Reading a minibinder interface with PhoE, mutant by mutant

The target is the broad specificity phosphatase PhoE from Microbulbifer.

Target sequence: MTKILLIRHGEAAKGPDIPDPELTALGHKQAENLAREFAAESPIALVSSPKLRTQQTARPLAKVWRRPIALEAAVTEIPSPSHIPLQKRAAWIRLLLESDWDENDAQQVAWRRGVLEYLLTLEQDTAVFCHFMVINSVVAHIRNHRKIQQFRPDYTSVTELCLKGGALELVRLGKEKSSRIL

Starting binder: MREEGVELLMEKYGLSEEQAKELFDFGVKHQSNPDLLKEFLKELAKRAGKSFEEVKEAYKDLYDNYIYYYDVI

Computed backbone of the complex, before any changes:
């Protein structure tokens, strides 16, 4: 039985010309808060998507636990089609989140398969710093549910899985993003 | 996205075009800062002649339909 934590990166800079944005000041604060929440926990393996924002989110906890961060390309952000410019990615994401997994192009299908295959290889308790779409793709798989969006994981939320007998199980969804005013 | 969100705010919630654009753009930029957003909504409500609750509801609807997707990546 292996515990897997899927941790969404903290808030990152937004802009039409930023392919790999870094954390905002608030994003760094969120990462520090996460590290404080886990400070008393026994250290586990730390893995990050190669994106700067996930690596930056993992660093405070890696420092507290005195553990290295392994980079894993399989848990990178869902690739957008090459014809979608950065300025139009939010509109593409909206359409994507309103659709089903079986409606995706071969690129997104292969990406999702790679996420699942990687998680099934894990042999030790691991915290995986990753992305909104990675988390949703895994939860949808566990639920055997066709919709792409399963829930709205908030920045630095922790979704807990269990790998048992070659199958992933959902232990607990991470906290959800909402309009915080309401 | 932006034009649809602006239209929603004008038609359903009675904001002026200027106020709707302002709210949309502020939401995209500051959706993760609840204290700043709350202060902005209170100030906007005063300028629009609406209650804070009306503008809060407008923003919730705007967020669920449009603003949220700018923050998924």
């Amino acid at each position: 039985m292996t515990k897997i934590l899927l941790i969404r990166h903290g808030e990152a800079a937004k802009g039409p010309d930023i392919p790999d944005p870094e954390l905002t000041a608030l994003g760094h604060k969120q990462a520090e808060n996460l590290a404080r929440e886990f400070a008393a926990e026994s250290p586990i393996a730390l893995v990050s998507s190669p994106k700067l924002r996930t690596q930056q989110t993992a660093r405070p906890l890696a420092k507290v636990w005195r553990r290295p961060i392994a980079l894993e390309a399989a848990v990178t952000e869902i690739p957008s089609p090459s014809h979608i410019p950065l300025q139009k990615r939010a509109a593409w994401i909206r359409l994507l989140l309103e659709s089903d997994w079986d409606e995706n192009d071969a690129q997104q299908v292969a990406w999702r398969r790679g996420v699942l295959e990687y998680l099934l290889t894990l042999e030790q308790d691991t915290a995986v710093f990753c992305h909104f779409m990675v988390i949703n793709s895994v939860v949808a798989h566990i639920r055997n549910h066709r919709k792409i969006q399963q829930f709205r994981p908030d920045y630095t939320s922790v979704t807990e899985l269990c790998l048992k007998g070659g199958a992933l199980e959902l232990v607990r969804l991470g906290k959800e993003k909402s309009s915080r005013i309401l | 996205m932006r034009e649809e969100g602006v239209e929603l705010l004008m038609e359903k919630y009675g904001l002026s075009e200027e106020q709707a654009k302002e709210l949309f753009d502020f939401g995209v930029k500051h959706q993760s800062n609840p204290d700043l957003l709350k202060e902005f909504l209170k100030e906007l409500a005063k300028r629009a002649g609406k209650s804070f609750e009306e503008v809060k509801e407008a923003y919730k609807d705007l967020y669920d339909n449009y603003i949220y997707y700018y923050d998924v990546i």

Every structure and every effect on binding described here comes from computation rather than experiment.

What's the verdict on changing the binder's serine 32 to arginine and proline 34 to isoleucine? Prediction: neutral, with binding essentially unchanged. Loop residue Ser32 hydrogen-bonds to the target's Glu11 and Lys177, while arginine forms a salt bridge to Glu11, perhaps an even trade. Position 34 only grazes PhoE either way. The starting binder remains the parent, the design that receives further edits.

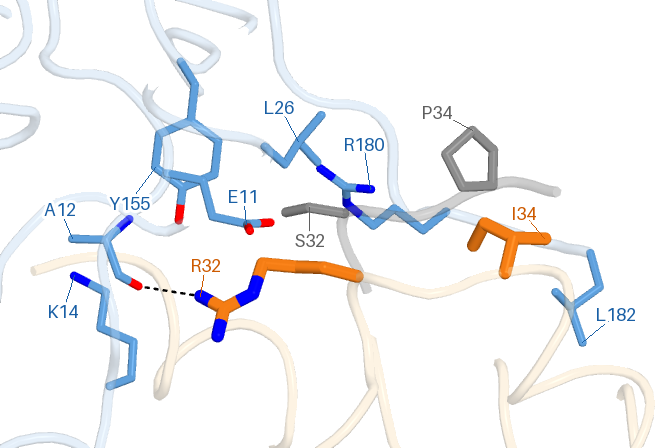
Serine 32 to arginine and proline 34 to isoleucine, with old side chains gray, new ones orange, and target residues including Glu11, Arg180 and Leu182 blue. These views use one predicted model apiece and draw its polar contacts as dashes; the text goes by what most predictions agree on, which may be fewer bonds.

Does changing methionine 1 to glutamate, leucine 37 to tyrosine and lysine 56 to tryptophan improve recognition of the target? Prediction: no, recognition worsens. In the parent, Met1 rests on PhoE's Ala91 and Arg94, while the other two residues meet its Ile181 and Leu182. The mutant cannot be placed reliably, so the cause is unclear.

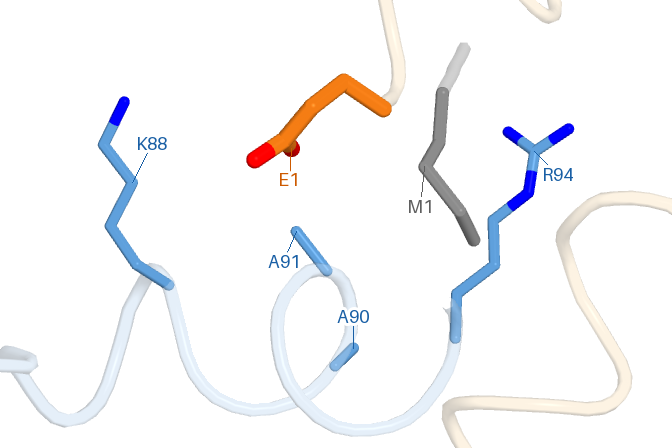
Methionine 1 to glutamate, near target Ala90, Ala91 and Arg94.

Does the design bind better with serine 32 to tryptophan, proline 34 to tryptophan and tyrosine 68 to glutamate? Prediction: no, worse. The parent's Tyr68 lies against target Leu97 and Arg152 and hydrogen-bonds to Gln149. Losing that ring or accommodating two bulky tryptophans could be costly, but the mutant's pose is uncertain.

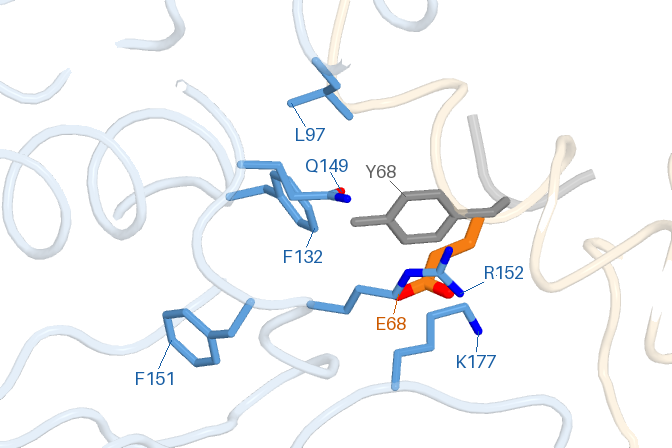
Tyrosine 68 to glutamate, overlaid on the parent's pose, with target Leu97, Gln149 and Arg152.

Is binding diminished by lysine 60 to leucine, asparagine 65 to glutamate and aspartate 71 to leucine? Prediction: no, it is about the same. Replacing Asp71 removes salt bridges to target Lys14 and Lys177. Possibly in compensation, Glu65 pairs with target Arg94, and binder Tyr59 meets target Leu182. The parent stays.

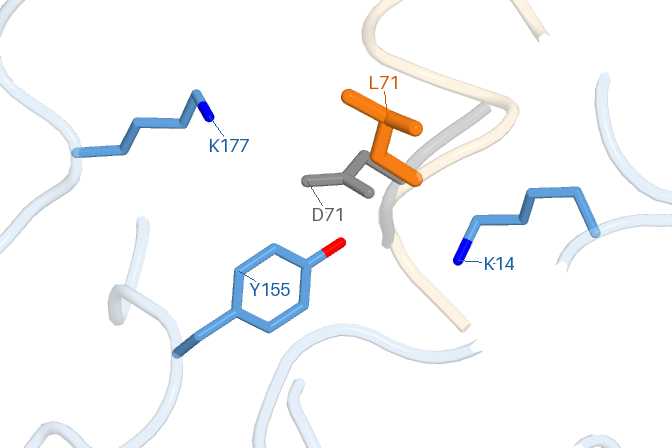
Aspartate 71 to leucine, beside target Lys14, Tyr155 and Lys177.

What's the verdict on aspartate 64 to glutamine and tyrosine 69 to glutamate? Prediction: unfavorable, with weaker binding. The parent's Asp64 makes no lasting contact, but Tyr69 covers target Ile93, Arg94 and Leu97. A short, charged side chain probably suits that largely greasy patch poorly, though there is no dependable mutant pose to check.

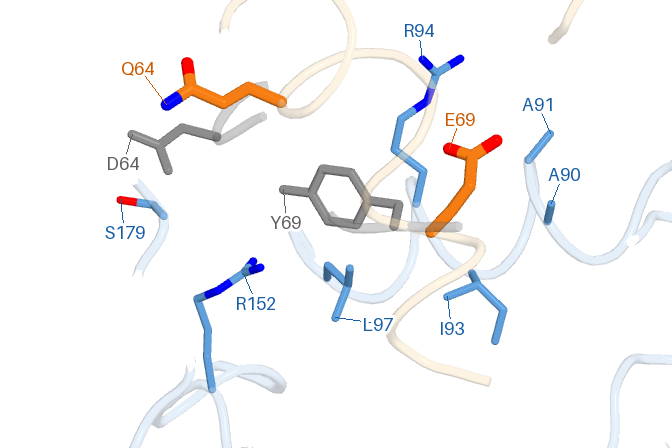
Tyrosine 69 to glutamate and aspartate 64 to glutamine, with target Ile93, Arg94 and Leu97.

Does changing tyrosine 68 to asparagine, tyrosine 70 to methionine and aspartate 71 to isoleucine improve recognition? Prediction: no, it worsens. These edits replace the ring against target Leu97 and Arg152, the ring against target Ala90 and the charge facing target Lys14 and Lys177. With the mutant's placement unresolved, no single edit can be blamed.

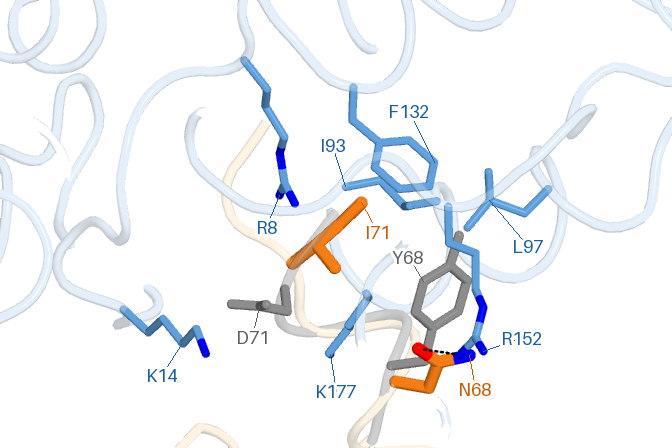
Aspartate 71 to isoleucine and tyrosine 68 to asparagine, with target Lys14, Arg152 and Lys177.

Does the design bind better with lysine 38 to arginine, tyrosine 66 to alanine and tyrosine 69 to phenylalanine? Prediction: no, about the same. Phe69 keeps tyrosine's contacts with target Ile93, Arg94 and Leu97, suggesting that the ring matters more than its hydroxyl. Arg38 reaches target Ile181 and Leu182, and Tyr66 has little contact to lose. These edits are not kept.

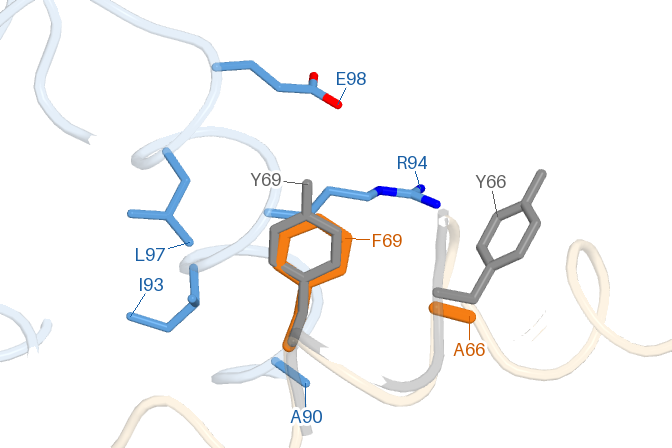
Tyrosine 69 to phenylalanine and tyrosine 66 to alanine, near target Ile93, Arg94 and Leu97.

Is binding diminished by leucine 37 to isoleucine and aspartate 64 to tyrosine? Prediction: no, it is greatly enhanced. Tyr64 settles against target Ile181, where aspartate has no steady contact. Ile37 makes lighter contact than leucine, but binder Pro34 now presses on target Ile181 and Leu182, and binder Asp35 pairs with target Arg180. Better coverage of this target tail plausibly explains the gain, though neither edit is tested alone. This mutant becomes the parent.

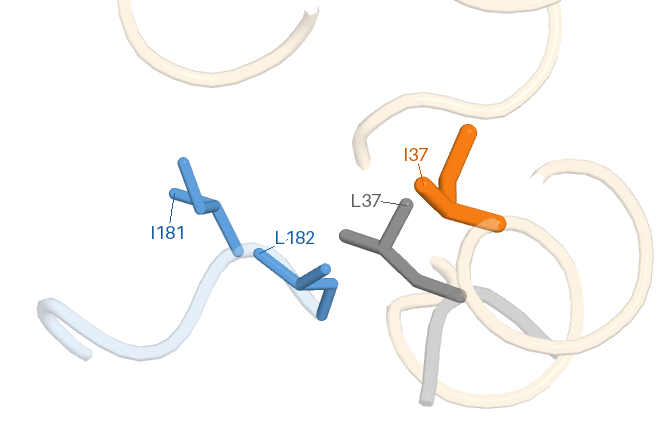
Leucine 37 to isoleucine, beside target Ile181 and Leu182.

What's the verdict on glutamate 4 to threonine, proline 34 to isoleucine and isoleucine 73 to glutamine? Prediction: unfavorable, with weaker binding. Ile34 loses most of proline's contact with the tail, and the neighboring Asp35 loses its salt bridge. Gln73 sits loosely, without Ile73's backbone hydrogen bonds to target His9 and Arg53. Either site could be responsible, whereas position 4 hardly meets PhoE.

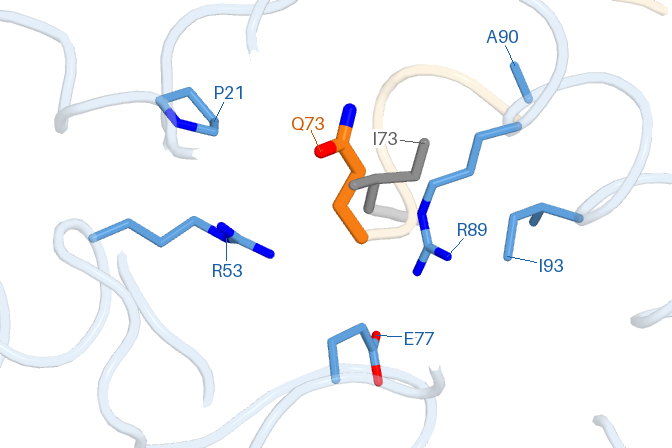
Isoleucine 73 to glutamine, among target Arg53, Glu77 and Arg89.

Does changing methionine 1 to serine, lysine 38 to glutamate and tyrosine 64 to asparagine improve recognition? Prediction: no, it worsens sharply. Met1's packing against target Ala90 and Ala91, Lys38's against target Leu182 and Tyr64's against target Ile181 all dwindle. The shorter, polar replacements probably bury less nonpolar surface.

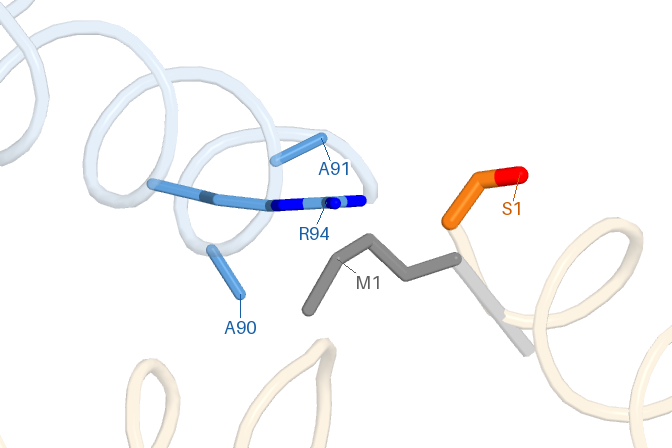
Methionine 1 to serine, near target Ala90, Ala91 and Arg94.

Does the design bind better with tyrosine 63 to methionine and tyrosine 64 to phenylalanine? Prediction: no, much worse. Both parent tyrosines lean on target Ile181, and Tyr63 hydrogen-bonds to target Arg152. Hydrophobicity alone seems insufficient here, but without a trustworthy pose, the roles of the lost ring and hydroxyls remain unclear.

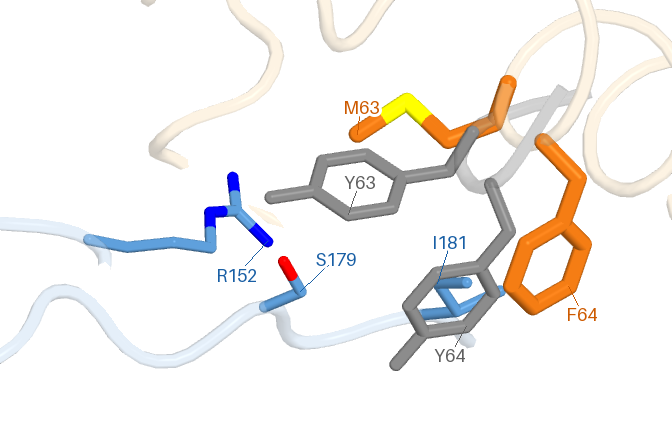
Tyrosine 63 to methionine and tyrosine 64 to phenylalanine, with target Arg152, Ser179 and Ile181.

Is binding diminished by aspartate 71 to tryptophan and isoleucine 73 to glutamine? Prediction: no, it is enhanced. Trp71 gives up aspartate's salt bridges but spreads across target Arg8, Phe132, Arg152 through Tyr155, and Lys177, which may repay the lost charge. Gln73 retains a backbone hydrogen bond to target His9. Both edits pass into the new parent.

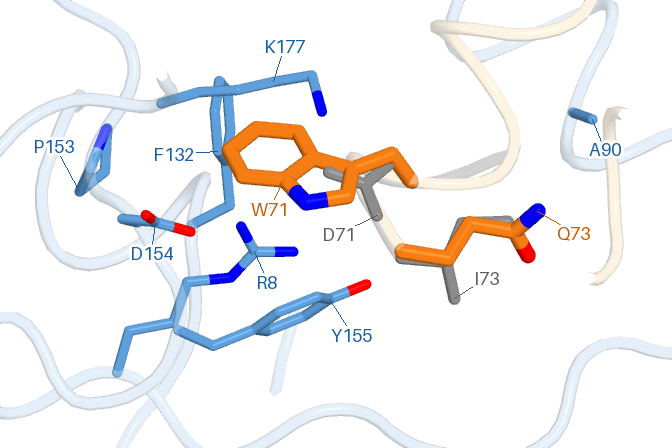
Aspartate 71 to tryptophan and isoleucine 73 to glutamine, with target Arg8, Phe132 and Tyr155.

What's the verdict on asparagine 65 to aspartate, tyrosine 66 to glutamate and tryptophan 71 to leucine? Prediction: strongly unfavorable, with much weaker binding. Leucine probably cannot match tryptophan's broad contact, yet an earlier mutant tolerates it. The two new acids, at positions facing target Arg94 in the parent, may therefore contribute. No reliable pose settles the matter.

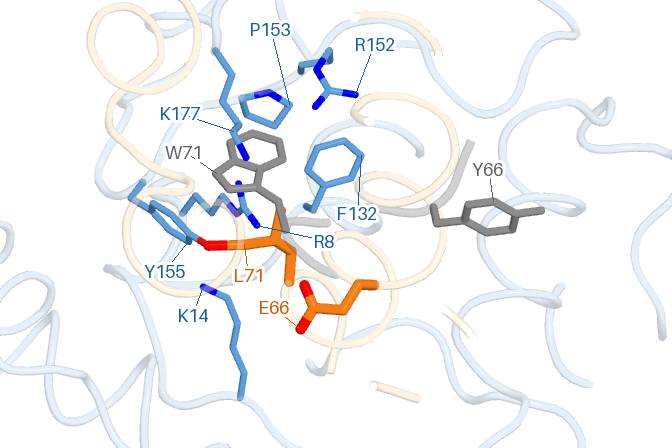
Tryptophan 71 to leucine and tyrosine 66 to glutamate, with target Arg8, Phe132 and Tyr155.

Does changing lysine 38 to glutamate, leucine 41 to valine and tryptophan 71 to aspartate improve recognition? Prediction: yes, it improves. Glu38 forms a salt bridge with target Arg180, Val41 rests on target Leu182, and Asp71 pairs with target Arg8, Lys14, Arg152 and Lys177. Matching these positive charges probably helps, although Glu38 also appears in a much poorer mutant, so the combination may matter. All three edits enter the parent.

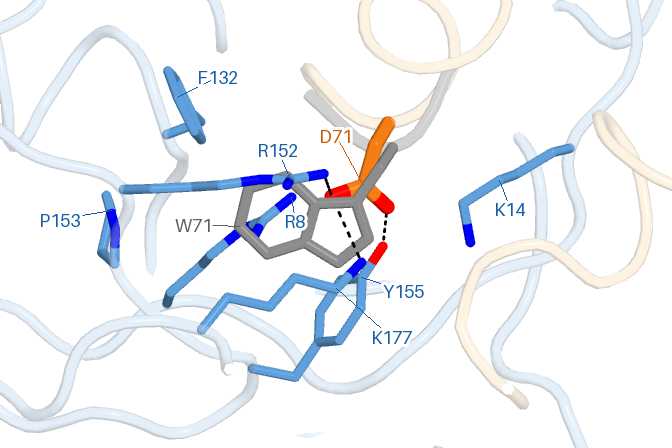
Tryptophan 71 to aspartate, among target Arg8, Lys14, Arg152 and Lys177.

Does the design bind better with serine 32 to isoleucine, lysine 60 to isoleucine and tyrosine 63 to leucine? Prediction: no, far worse. In the parent, Ser32 hydrogen-bonds to target Glu11 and Lys177, Tyr63 does so to target Arg152, and Lys60 lies along the tail. The replacement side chains cannot form hydrogen bonds, a plausible cost, although the mutant's placement is uncertain.

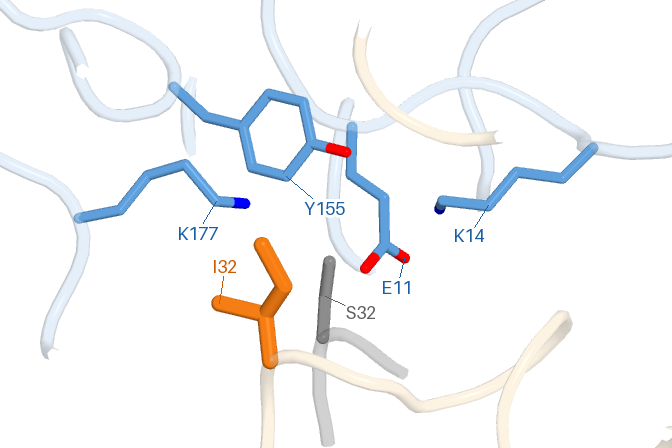
Serine 32 to isoleucine, near target Glu11, Lys14 and Lys177.

Is binding diminished by valine 72 to isoleucine and glutamine 73 to leucine? Prediction: yes, it is diminished. Ile72 keeps valine's nonpolar contacts and adds target Leu97. Leu73 lies against target Glu77, Arg89 and Ile93, but loses Gln73's hydrogen bonds to target His9, Ala13 and His131. Those losses may outweigh the added packing.

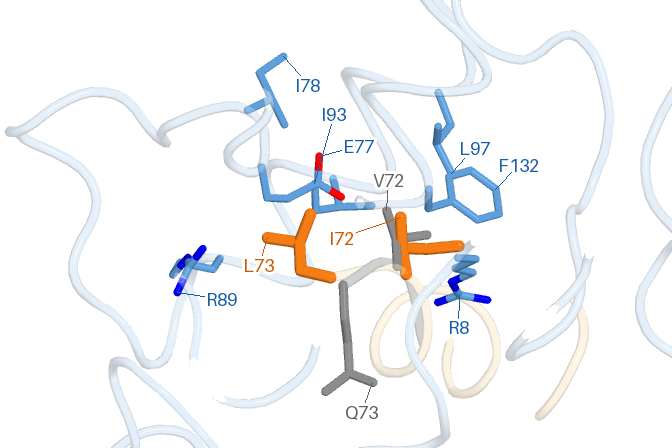
Glutamine 73 to leucine and valine 72 to isoleucine, with target Glu77, Arg89 and Ile93.

What's the verdict on tyrosine 68 to glutamine, tyrosine 69 to leucine and valine 72 to isoleucine? Prediction: unfavorable, with weaker binding. Gln68 loses the hydrogen bond to target Gln149 and only brushes Arg152. Leu69 keeps target Arg94 but no longer covers Ile93 or Leu97. Ile72's added reach to target Leu97 apparently cannot replace the two rings.

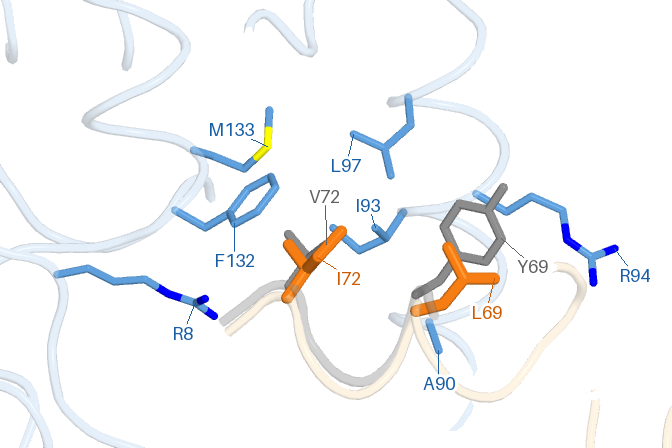
Valine 72 to isoleucine and tyrosine 69 to leucine, with target Ile93, Arg94 and Leu97.

The best design carries Ile37, Glu38, Val41, Tyr64 and Gln73, with position 71 back at aspartate. It is predicted to bind far better than the starting binder, and its modelled interface is confident.

Final binder: MREEGVELLMEKYGLSEEQAKELFDFGVKHQSNPDLIEEFVKELAKRAGKSFEEVKEAYKDLYYNYIYYYDVQ

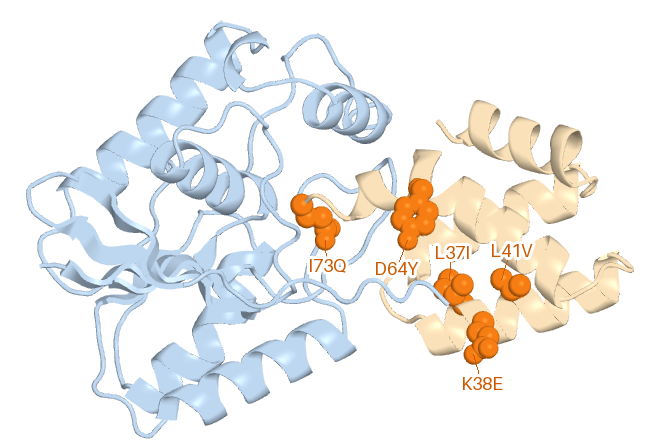
The final complex, with PhoE pale blue, the binder pale orange, and side chains that differ from the start as orange spheres.

The predictions favor a binder that holds two regions of PhoE. Around the target's tail, binder Pro34, Ile37, Val41, Tyr59, Lys60, Tyr63 and Tyr64 supply nonpolar surface for target Ile181 and Leu182, while binder Asp35 and Glu38 supply negative charge for target Arg180.

The binder's own C-terminal stretch holds the other region. Here the predictions favor tyrosine at 68, an aromatic ring at 69, and valine at 72 against target Ile93, Phe132 and Met133. Position 71 can use tryptophan's broad face, but the best combination puts aspartate among the target's basic residues, together with a hydrogen-bonding glutamine at 73.

The predictions argue against stripping the rings from binder positions 63, 64, 68 and 69, disturbing Pro34 once it meets the tail, or swapping the final design's hydrogen-bonding residues at 32, 63 and 73 for purely greasy ones. Because every mutant combines edits, these preferences are firmer for groups of residues than for any one alone.